# Shaping a minibinder against a DUF1795 protein

The target is a DUF1795 domain-containing protein from Sphingomonadaceae, and the sequence used may be one domain of it. Its binding site combines beta strands, a helical segment and nearby loops, with hydrophobic side chains bordered by charged ones.

Target sequence: MKGIAHVAALVASAFSSFLSVSSVAAEDKHWTTWQNARFAFSICYPADVFPDTRESAQGHAVAMESDDSAQLIAAGIDYTAATLAEPIRLEKERLTHIALVGTGRDLTNGDTWFVVSGTRVDQVLYTKAIRSGDRLIAFRFRYPESLTTKYAPIVERISECLQASRDPH

The starting binder is a 72-residue minibinder with three helices: NEKEEQIRKAFLFLYALGGDNPVIKEEKLEEFLDEVVEEYKKYLEKRGIKPSEESLKKFREEVYEIAKDFVR

A model of the two together, with the target as the first chain:
């Protein structure tokens, strides 16, 4: 539970990497995890870049902005359509230049996902979504293209931590 | 009709993630909703679907519930 303390500590999350319980410690003490109970997912973000968050009143989303005009929004919705084709089409239509379209399936749990990324005017937009059961969970990150050296690695790390939860019902 | 439902969900997903402008001034909210509904209607028509007035009203209410979290 805890503890952690301390070595490098304060990482507050599971740093007992070779100890017991719990699990995975946060690797970087400036990164934190936001969890969404309504749609059962989590996402990480750098709390020093995004010190303030605003959660939706309906419990579906969180939004945050940096002081240099980057933005992260994470959200969930009920989603029962047969494919991801329509969300992908809409995300592509928002871009003046498409840099990446990716889709795939997680072989361990069967969840499907997409990434659409590119530019609109002078901003980079990156959207990743995961469909798990009858829900679609996602984030969209946007930042000024001039800040790509700072934000591209941040987005990559966020993409790795977006995760649908596997609650036991 | 099933395609219309798929497109409706895709638009709701778009706005759950803040749409094109994730900050909406309170005095501009009705104008924003009118513009979103018109965009949705035109998109459906381009895809060969003519939405009923009732379905557009429902969509507007759903976008309102999402968008009010972005009103400042």
């Amino acid at each position: 539970m805890k503890g952690i303390a301390h070595v490098a500590a304060l990482v507050a999350s599971a740093f007992s990497s070779f100890l017991s319980v719990s699990s995975v410690a946060a690797e970087d003490k400036h990164w934190t995890t936001w969890q969404n109970a309504r749609f059962a997912f989590s996402i990480c973000y750098p709390a020093d870049v995004f010190p303030d968050t605003r959660e939706s009143a309906q419990g579906h989303a969180v939004a945050m902005e940096s002081d240099d005009s980057a933005q992260l929004i994470a959200a969930g919705i009920d989603y029962t359509a047969a494919t991801l084709a329509e969300p992908i089409r809409l995300e592509k239509e928002r871009l003046t230049h498409i840099a990446l379209v990716g889709t795939g399936r997680d072989l361990t749990n069967g969840d499907t996902w997409f990434v659409v990324s590119g530019t609109r005017v002078d901003q980079v937009l990156y959207t990743k979504a995961i469909r798990s059961g009858d829900r679609l969970i996602a984030f969209r990150f946007r930042y000024p293209e001039s800040l790509t050296t700072k934000y591209a690695p941040i987005v990559e790390r966020i993409s790795e931590c977006l995760q649908a939860s596997r609650d036991p019902h | 009709n099933e395609k219309e439902e798929q497109i409706r969900k895709a638009f709701l997903f778009l706005y759950a993630l803040g749409g094109d402008n994730p900050v909406i001034k309170e005095e501009k909210l009705e104008e924003f909703l009118d513009e979103v509904v018109e965009e949705y209607k035109k998109y459906l028509e381009k895809r060969g679907i003519k939405p009923s007035e009732e379905s557009l009203k429902k969509f507007r209410e759903e976008v309102y519930e999402i968008a009010k979290d972005f009103v400042r």

All structures and binding effects here are computed, not measured. Mutations always refer to the binder, and each mutant is compared with the parent, the best design so far.

## Helix 1 and the surrounding contacts

Can methionine stand in for an aromatic ring in F11M?

Prediction: the mutant binds worse. Binder Phe11, in helix 1, rests against target Leu90, and Met11 does too. The contacts alone do not explain the loss, though a rigid ring may cover the leucine better than a flexible chain.

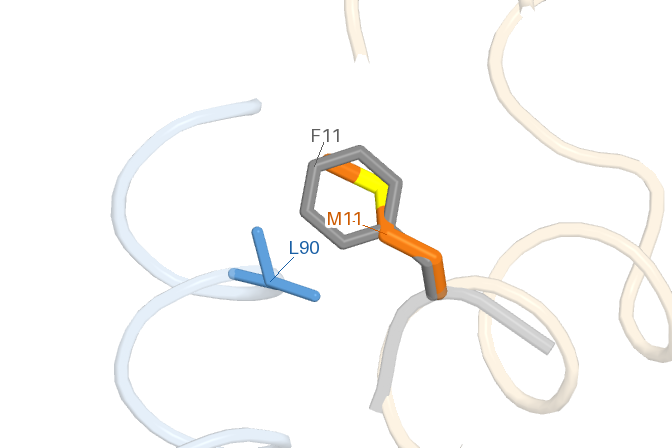
F11M beside target Leu90, with the old side chain gray, the new one orange and target residues blue. These views use one predicted model apiece and draw its polar contacts as dashes; only those that persist from model to model count as bonds in the text.

What happens when helix 1 carries Q6F+F11V?

Prediction: affinity is expected to fall sharply. Binder position 6 still meets target Ala81, and position 11 still meets Leu90, but binder Phe13 loses target Pro87 and Phe114. Valine is small and favors helices poorly, so the helix may sit differently. Either mutation could contribute.

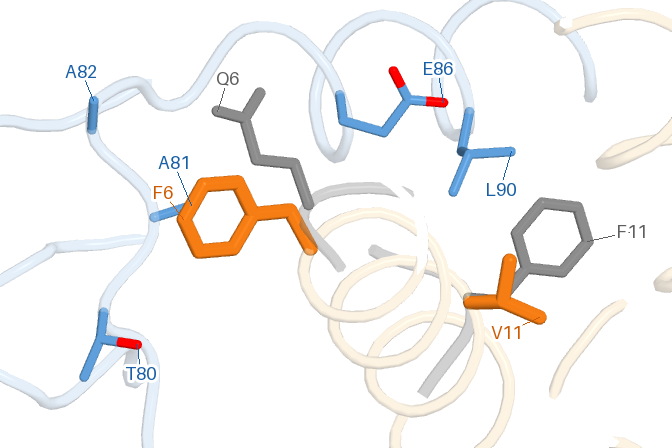
Q6F+F11V with target Ala81, Glu86 and Leu90.

Is keeping the charges enough in D20E+R47K?

Prediction: the effect is negative. Binder Asp20, in the loop after helix 1, forms a salt bridge with target Arg94 and a backbone hydrogen bond with Arg142. The longer Glu20 pairs with Arg120 instead, and binder residues 19 and 20 both lose their bonds to Arg142. In helix 2, Lys47 gives up the bridge to target Glu86. Geometry seems to matter as well as charge.

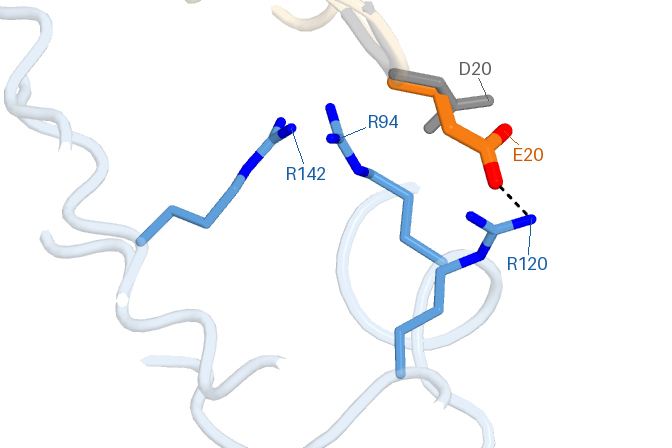
D20E with target Arg94, Arg120 and Arg142.

How does the binder respond to Q6I+D69P?

Prediction: it binds far worse, and no reliable pose emerges. In the parent, Gln6 touches target Ala81, while Asp69 in helix 3 contacts target Arg54, Ser56 and Ala57. Proline lacks a backbone NH and could distort that helix, but the new contacts are unknown and Ile6 may share responsibility.

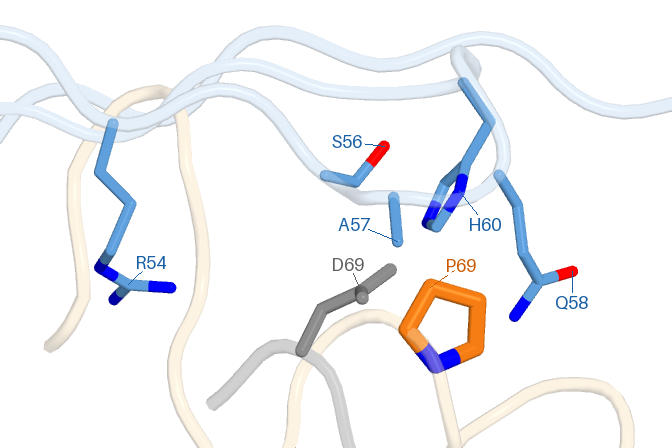
D69P laid onto the parent's pose, near target Arg54, Ser56 and Ala57.

What does a large ring do to the loop in G19W?

Prediction: the mutation reduces affinity. Trp19 lies against target Arg94, but the backbone bonds from binder residues 19 and 20 to target Arg142 disappear. Glycine probably permits a loop shape that tryptophan cannot adopt.

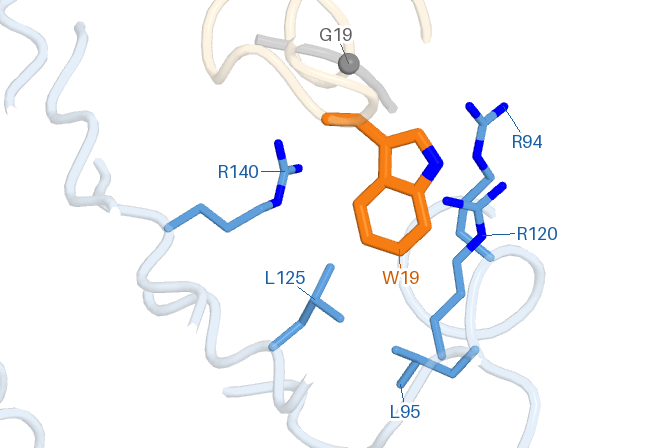
G19W with target Arg94, Arg120 and Arg140.

How does helix 1 fare with K9Q+L14H?

Prediction: the effect is positive, and this mutant becomes the parent. Gln9 keeps the lysine's contact with target Tyr79 and adds hydrogen bonds to Thr80. Where Leu14 simply lay against target Arg94, His14 also touches Leu90 and hydrogen-bonds to Glu91 and Arg140. Binder Leu17 gains target Ala74 and Ala75. Histidine can both pack and hydrogen-bond, which plausibly suits this mixed surface, although the credit belongs to the pair.

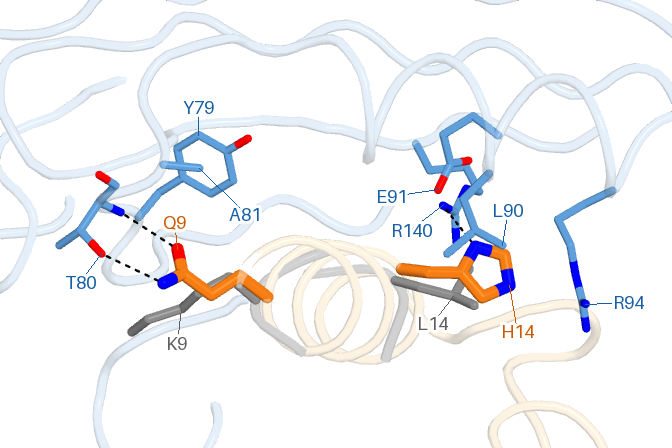
K9Q+L14H with target Tyr79, Thr80, Glu91, Arg94 and Arg140.

## The flanks along helices 2 and 3

Does helix 3 accept proline in E65P?

Prediction: binding is about the same, so the parent stays. Binder Glu65 hydrogen-bonds to target Gln58, which Pro65 only grazes. That peripheral bond apparently contributes little.

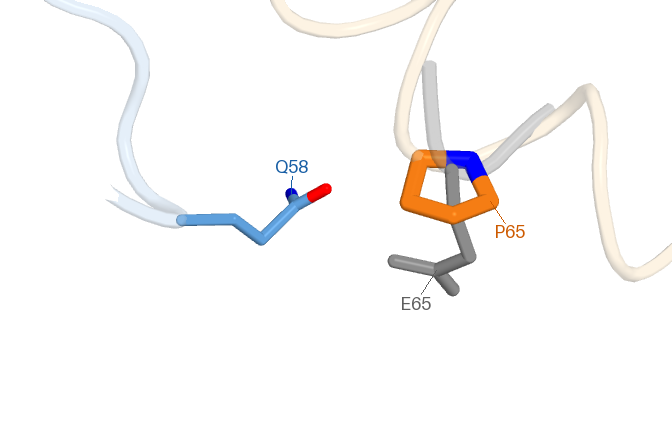
E65P beside target Gln58.

What follows from E39D+R72H?

Prediction: affinity is essentially unchanged. Asp39, in helix 2, preserves the glutamate's salt bridge with target Arg94. At the binder's end, Arg72 pairs with the target's Glu65 but sits near the like-charged Arg54. His72 drops the bridge and only brushes Arg54, so lost attraction and relieved repulsion may cancel.

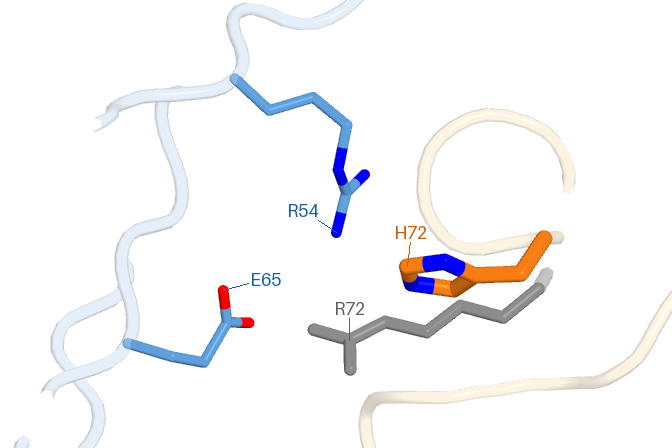
R72H with target Arg54 and Glu65.

What if helix 2 trades a charge for a ring in R47Y?

Prediction: the effect is neutral. Binder Arg47 bridges to target Glu86 while lying against the positive Arg89, and Tyr47 retains only a faint contact with Arg89. The bridge looks dispensable here, which suggests that Glu20 was the costlier part of D20E+R47K.

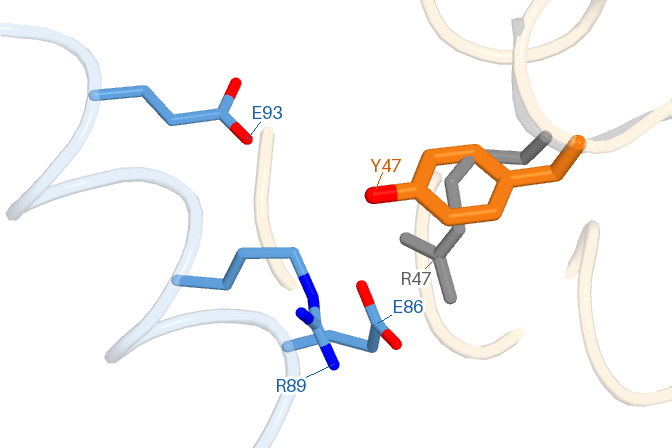
R47Y with target Glu86, Arg89 and Glu93.

## The middle of helix 1

Where does L17G+Y43R leave the interface?

Prediction: the mutant binds much worse. Binder Leu17 nestles against target Ile73, Ala74, Ala75, Ala138, Phe139 and Arg140, whereas Gly17 keeps only the backbone bond to Arg140. In helix 2, Arg43 exchanges the tyrosine's contact with target Leu90 for a bridge to Glu93 and an unfavorable neighbor, Arg89. Both mutations remove hydrophobic packing, the likely source of the loss.

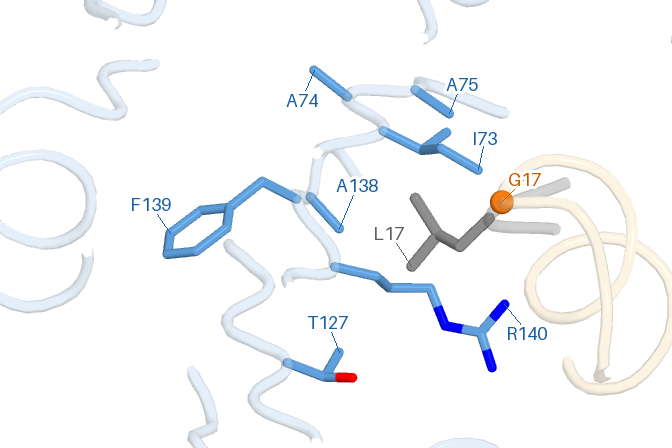
L17G with target Ile73, Ala75, Ala138 and Arg140.

Do the small changes in A10G+N21Q matter?

Prediction: they are expected to reduce affinity. Binder Ala10 fits against target Glu86 and Pro87, which Gly10 hardly reaches. Loop position 21 stays marginal to target Arg142 with either amide. The missing methyl group and glycine's tendency to loosen helices are the likelier causes, though neither mutation is tested alone.

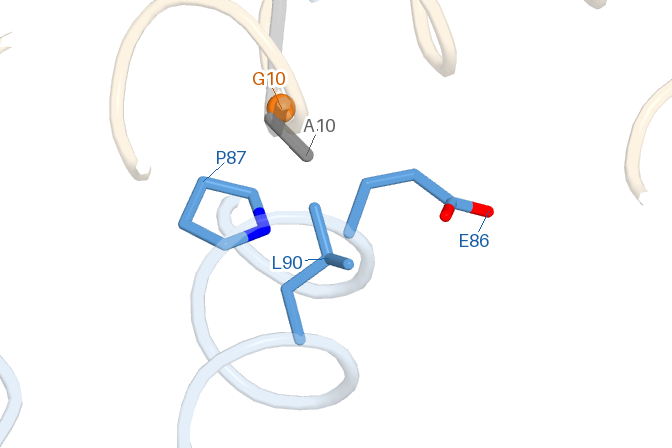
A10G with target Glu86, Pro87 and Leu90.

What do larger aromatics bring in H14Y+L17W?

Prediction: the effect is strongly negative. Trp17 touches the same target residues as Leu17, and Tyr14 hydrogen-bonds to target Arg94. However, both positions lose their hydrogen bonds to target Arg140, and position 14 also loses its bond to Glu91. Binder Phe13 slips off target Glu91 and Thr127. The added bulk may prop the helix away from the strands.

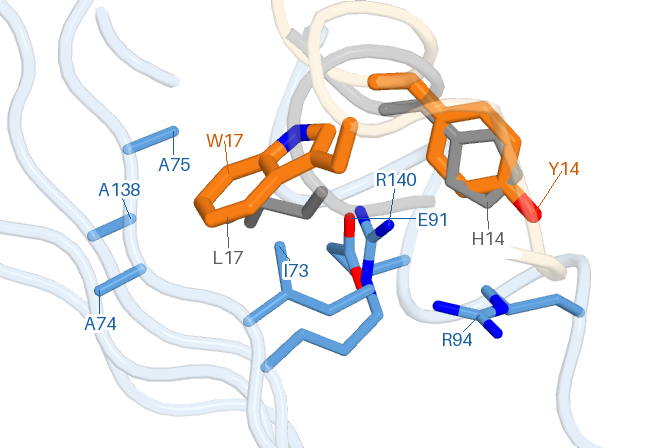
H14Y+L17W with target Ile73, Glu91, Arg94, Ala138 and Arg140.

## Helix 3 and the edge of the site

What does swapping an acid for a ring do in D69F?

Prediction: the mutation enhances affinity and is carried forward in the new parent. Binder Asp69 touches target Ser56 and hydrogen-bonds to the backbone of Ala57. Phe69 gives up that bond but spreads across target Arg54, Glu55, Ser56, Ala61, Val62 and Ala63, with a backbone bond to Arg54. The ring probably buries a nonpolar patch that aspartate leaves exposed and that the compact proline could not span.

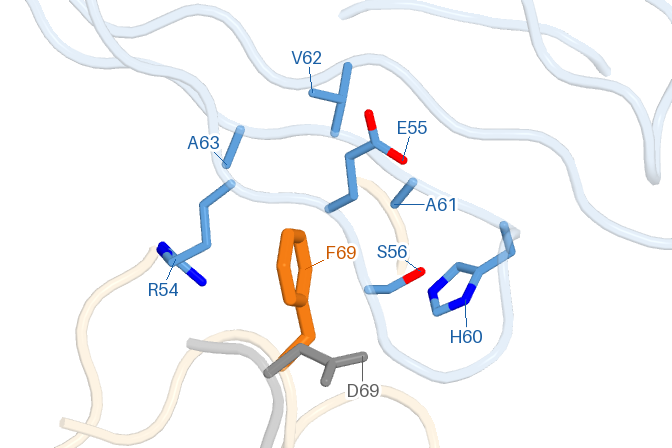
D69F with target Arg54, Ser56, Ala61, Val62 and Ala63.

How does the neighboring position respond to K68H?

Prediction: there is no appreciable change. Binder Lys68 merely skims target Gln58, and His68 makes no lasting contact, so there seems to be little to lose.

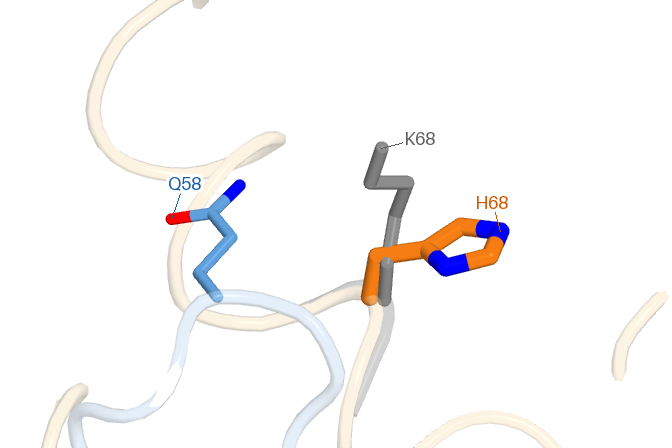
K68H near target Gln58.

What comes of H14Y+E65R?

Prediction: the mutant binds about as well as the parent, which is retained. Tyr14 replaces the histidine's side-chain hydrogen bonds with packing on target Glu91 and Arg140, keeping Leu90, Arg94 and the backbone bond to Arg140. Binder Arg65 keeps only the backbone bond to target Gln58. Tyrosine appears tolerable at 14, pointing to Trp17, or the two large rings together, as the trouble in H14Y+L17W.

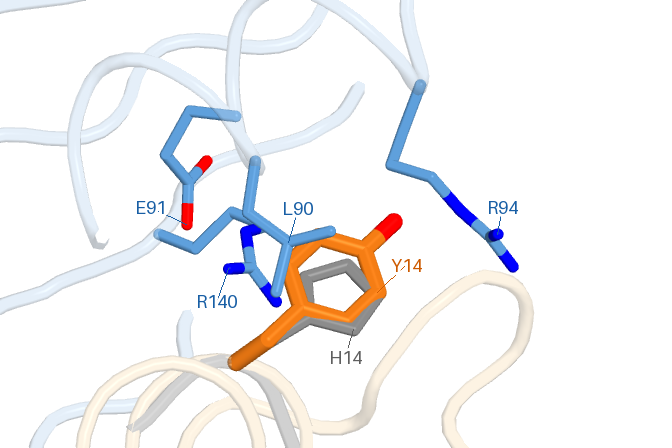
H14Y with target Leu90, Glu91, Arg94 and Arg140.

## Around target Arg94

How does the loop fare with D20W+N21Y?

Prediction: affinity drops. In this parent, Asp20 bridges to both target Arg94 and Arg120, and its backbone bonds to Arg142. Trp20 lies against Arg94 and Arg120 but forfeits those polar links, while Tyr21 loses the asparagine's faint contact with Arg142. A ring is probably a poor substitute for a carboxylate among these positive charges.

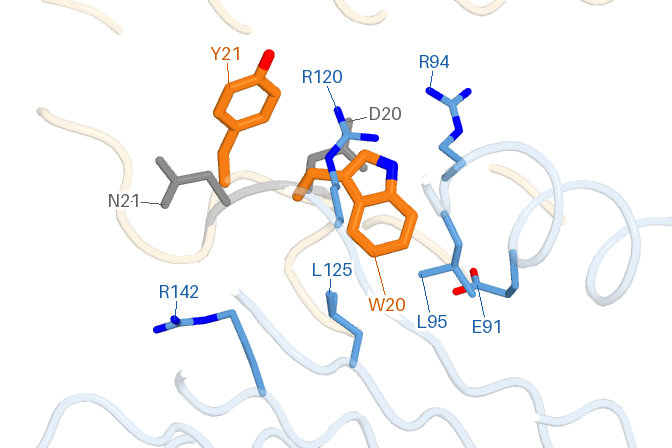
D20W+N21Y with target Arg94, Arg120 and Arg142.

What results from F11L+E39P?

Prediction: the effect is negative. Leu11 still meets target Leu90, but Pro39 abandons the salt bridge to target Arg94 and may disturb helix 2. Binder His14 also loses its bond to target Glu91, and Leu17 loses Ala74 and Ala75. Both mutations could matter, since every replacement of Phe11 has appeared in a poorer mutant.

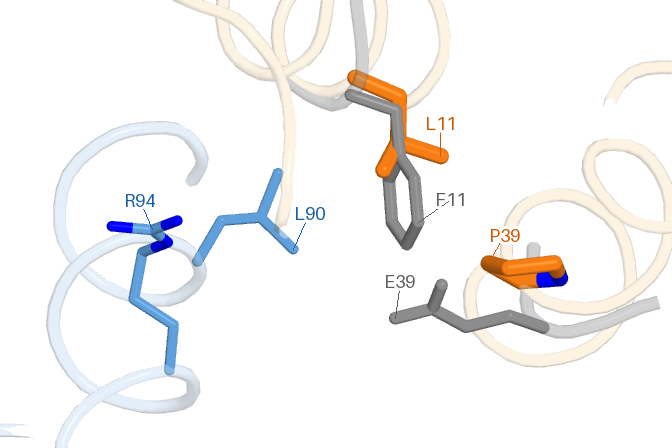
F11L+E39P with target Leu90 and Arg94.

## What the target wants

The best design carries K9Q+L14H+D69F. It is predicted to bind far better than the starting design, and its modelled interface is confident.

Final sequence: NEKEEQIRQAFLFHYALGGDNPVIKEEKLEEFLDEVVEEYKKYLEKRGIKPSEESLKKFREEVYEIAKFFVR

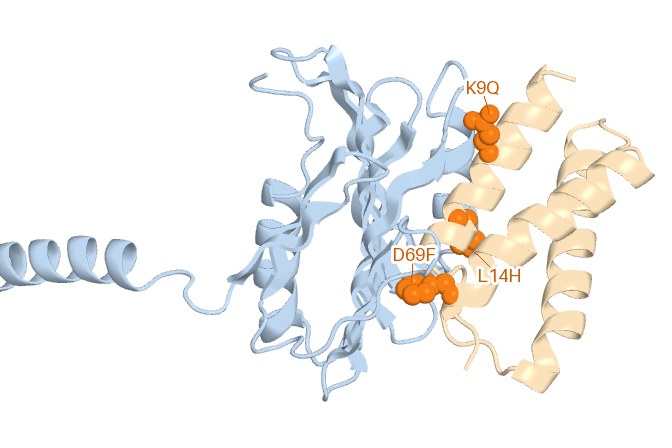
The final complex, with the target pale blue, the binder pale orange and the side chains that differ from the start as orange spheres.

The predictions favor a closely seated helix 1, with a small alanine at binder position 10, phenylalanine at 11 against target Leu90, and leucine at 17 on the strands. Binder Phe13, never varied, lies among target Ile77, Pro87, Phe114 and Leu136. Gln9 and His14 together add hydrogen bonds, and tyrosine also seems acceptable at 14.

In the loop, the models favor Gly19 and Asp20, which combine backbone bonds to target Arg142 with salt bridges to Arg94 and Arg120. Either acid at binder position 39 can also pair with Arg94. On helix 3, phenylalanine at 69 covers the patch around target Ala61 to Ala63, while binder positions 47, 65, 68 and 72 look comparatively tolerant.

The predictions argue against replacing Phe11 or enlarging Gly19. With less certainty, because these mutations come in pairs, they also disfavor glycine at 10 or 17, tryptophan at 17, a longer or aromatic residue at 20, bulky hydrophobic residues at 6, arginine at 43, and proline at 39 or 69.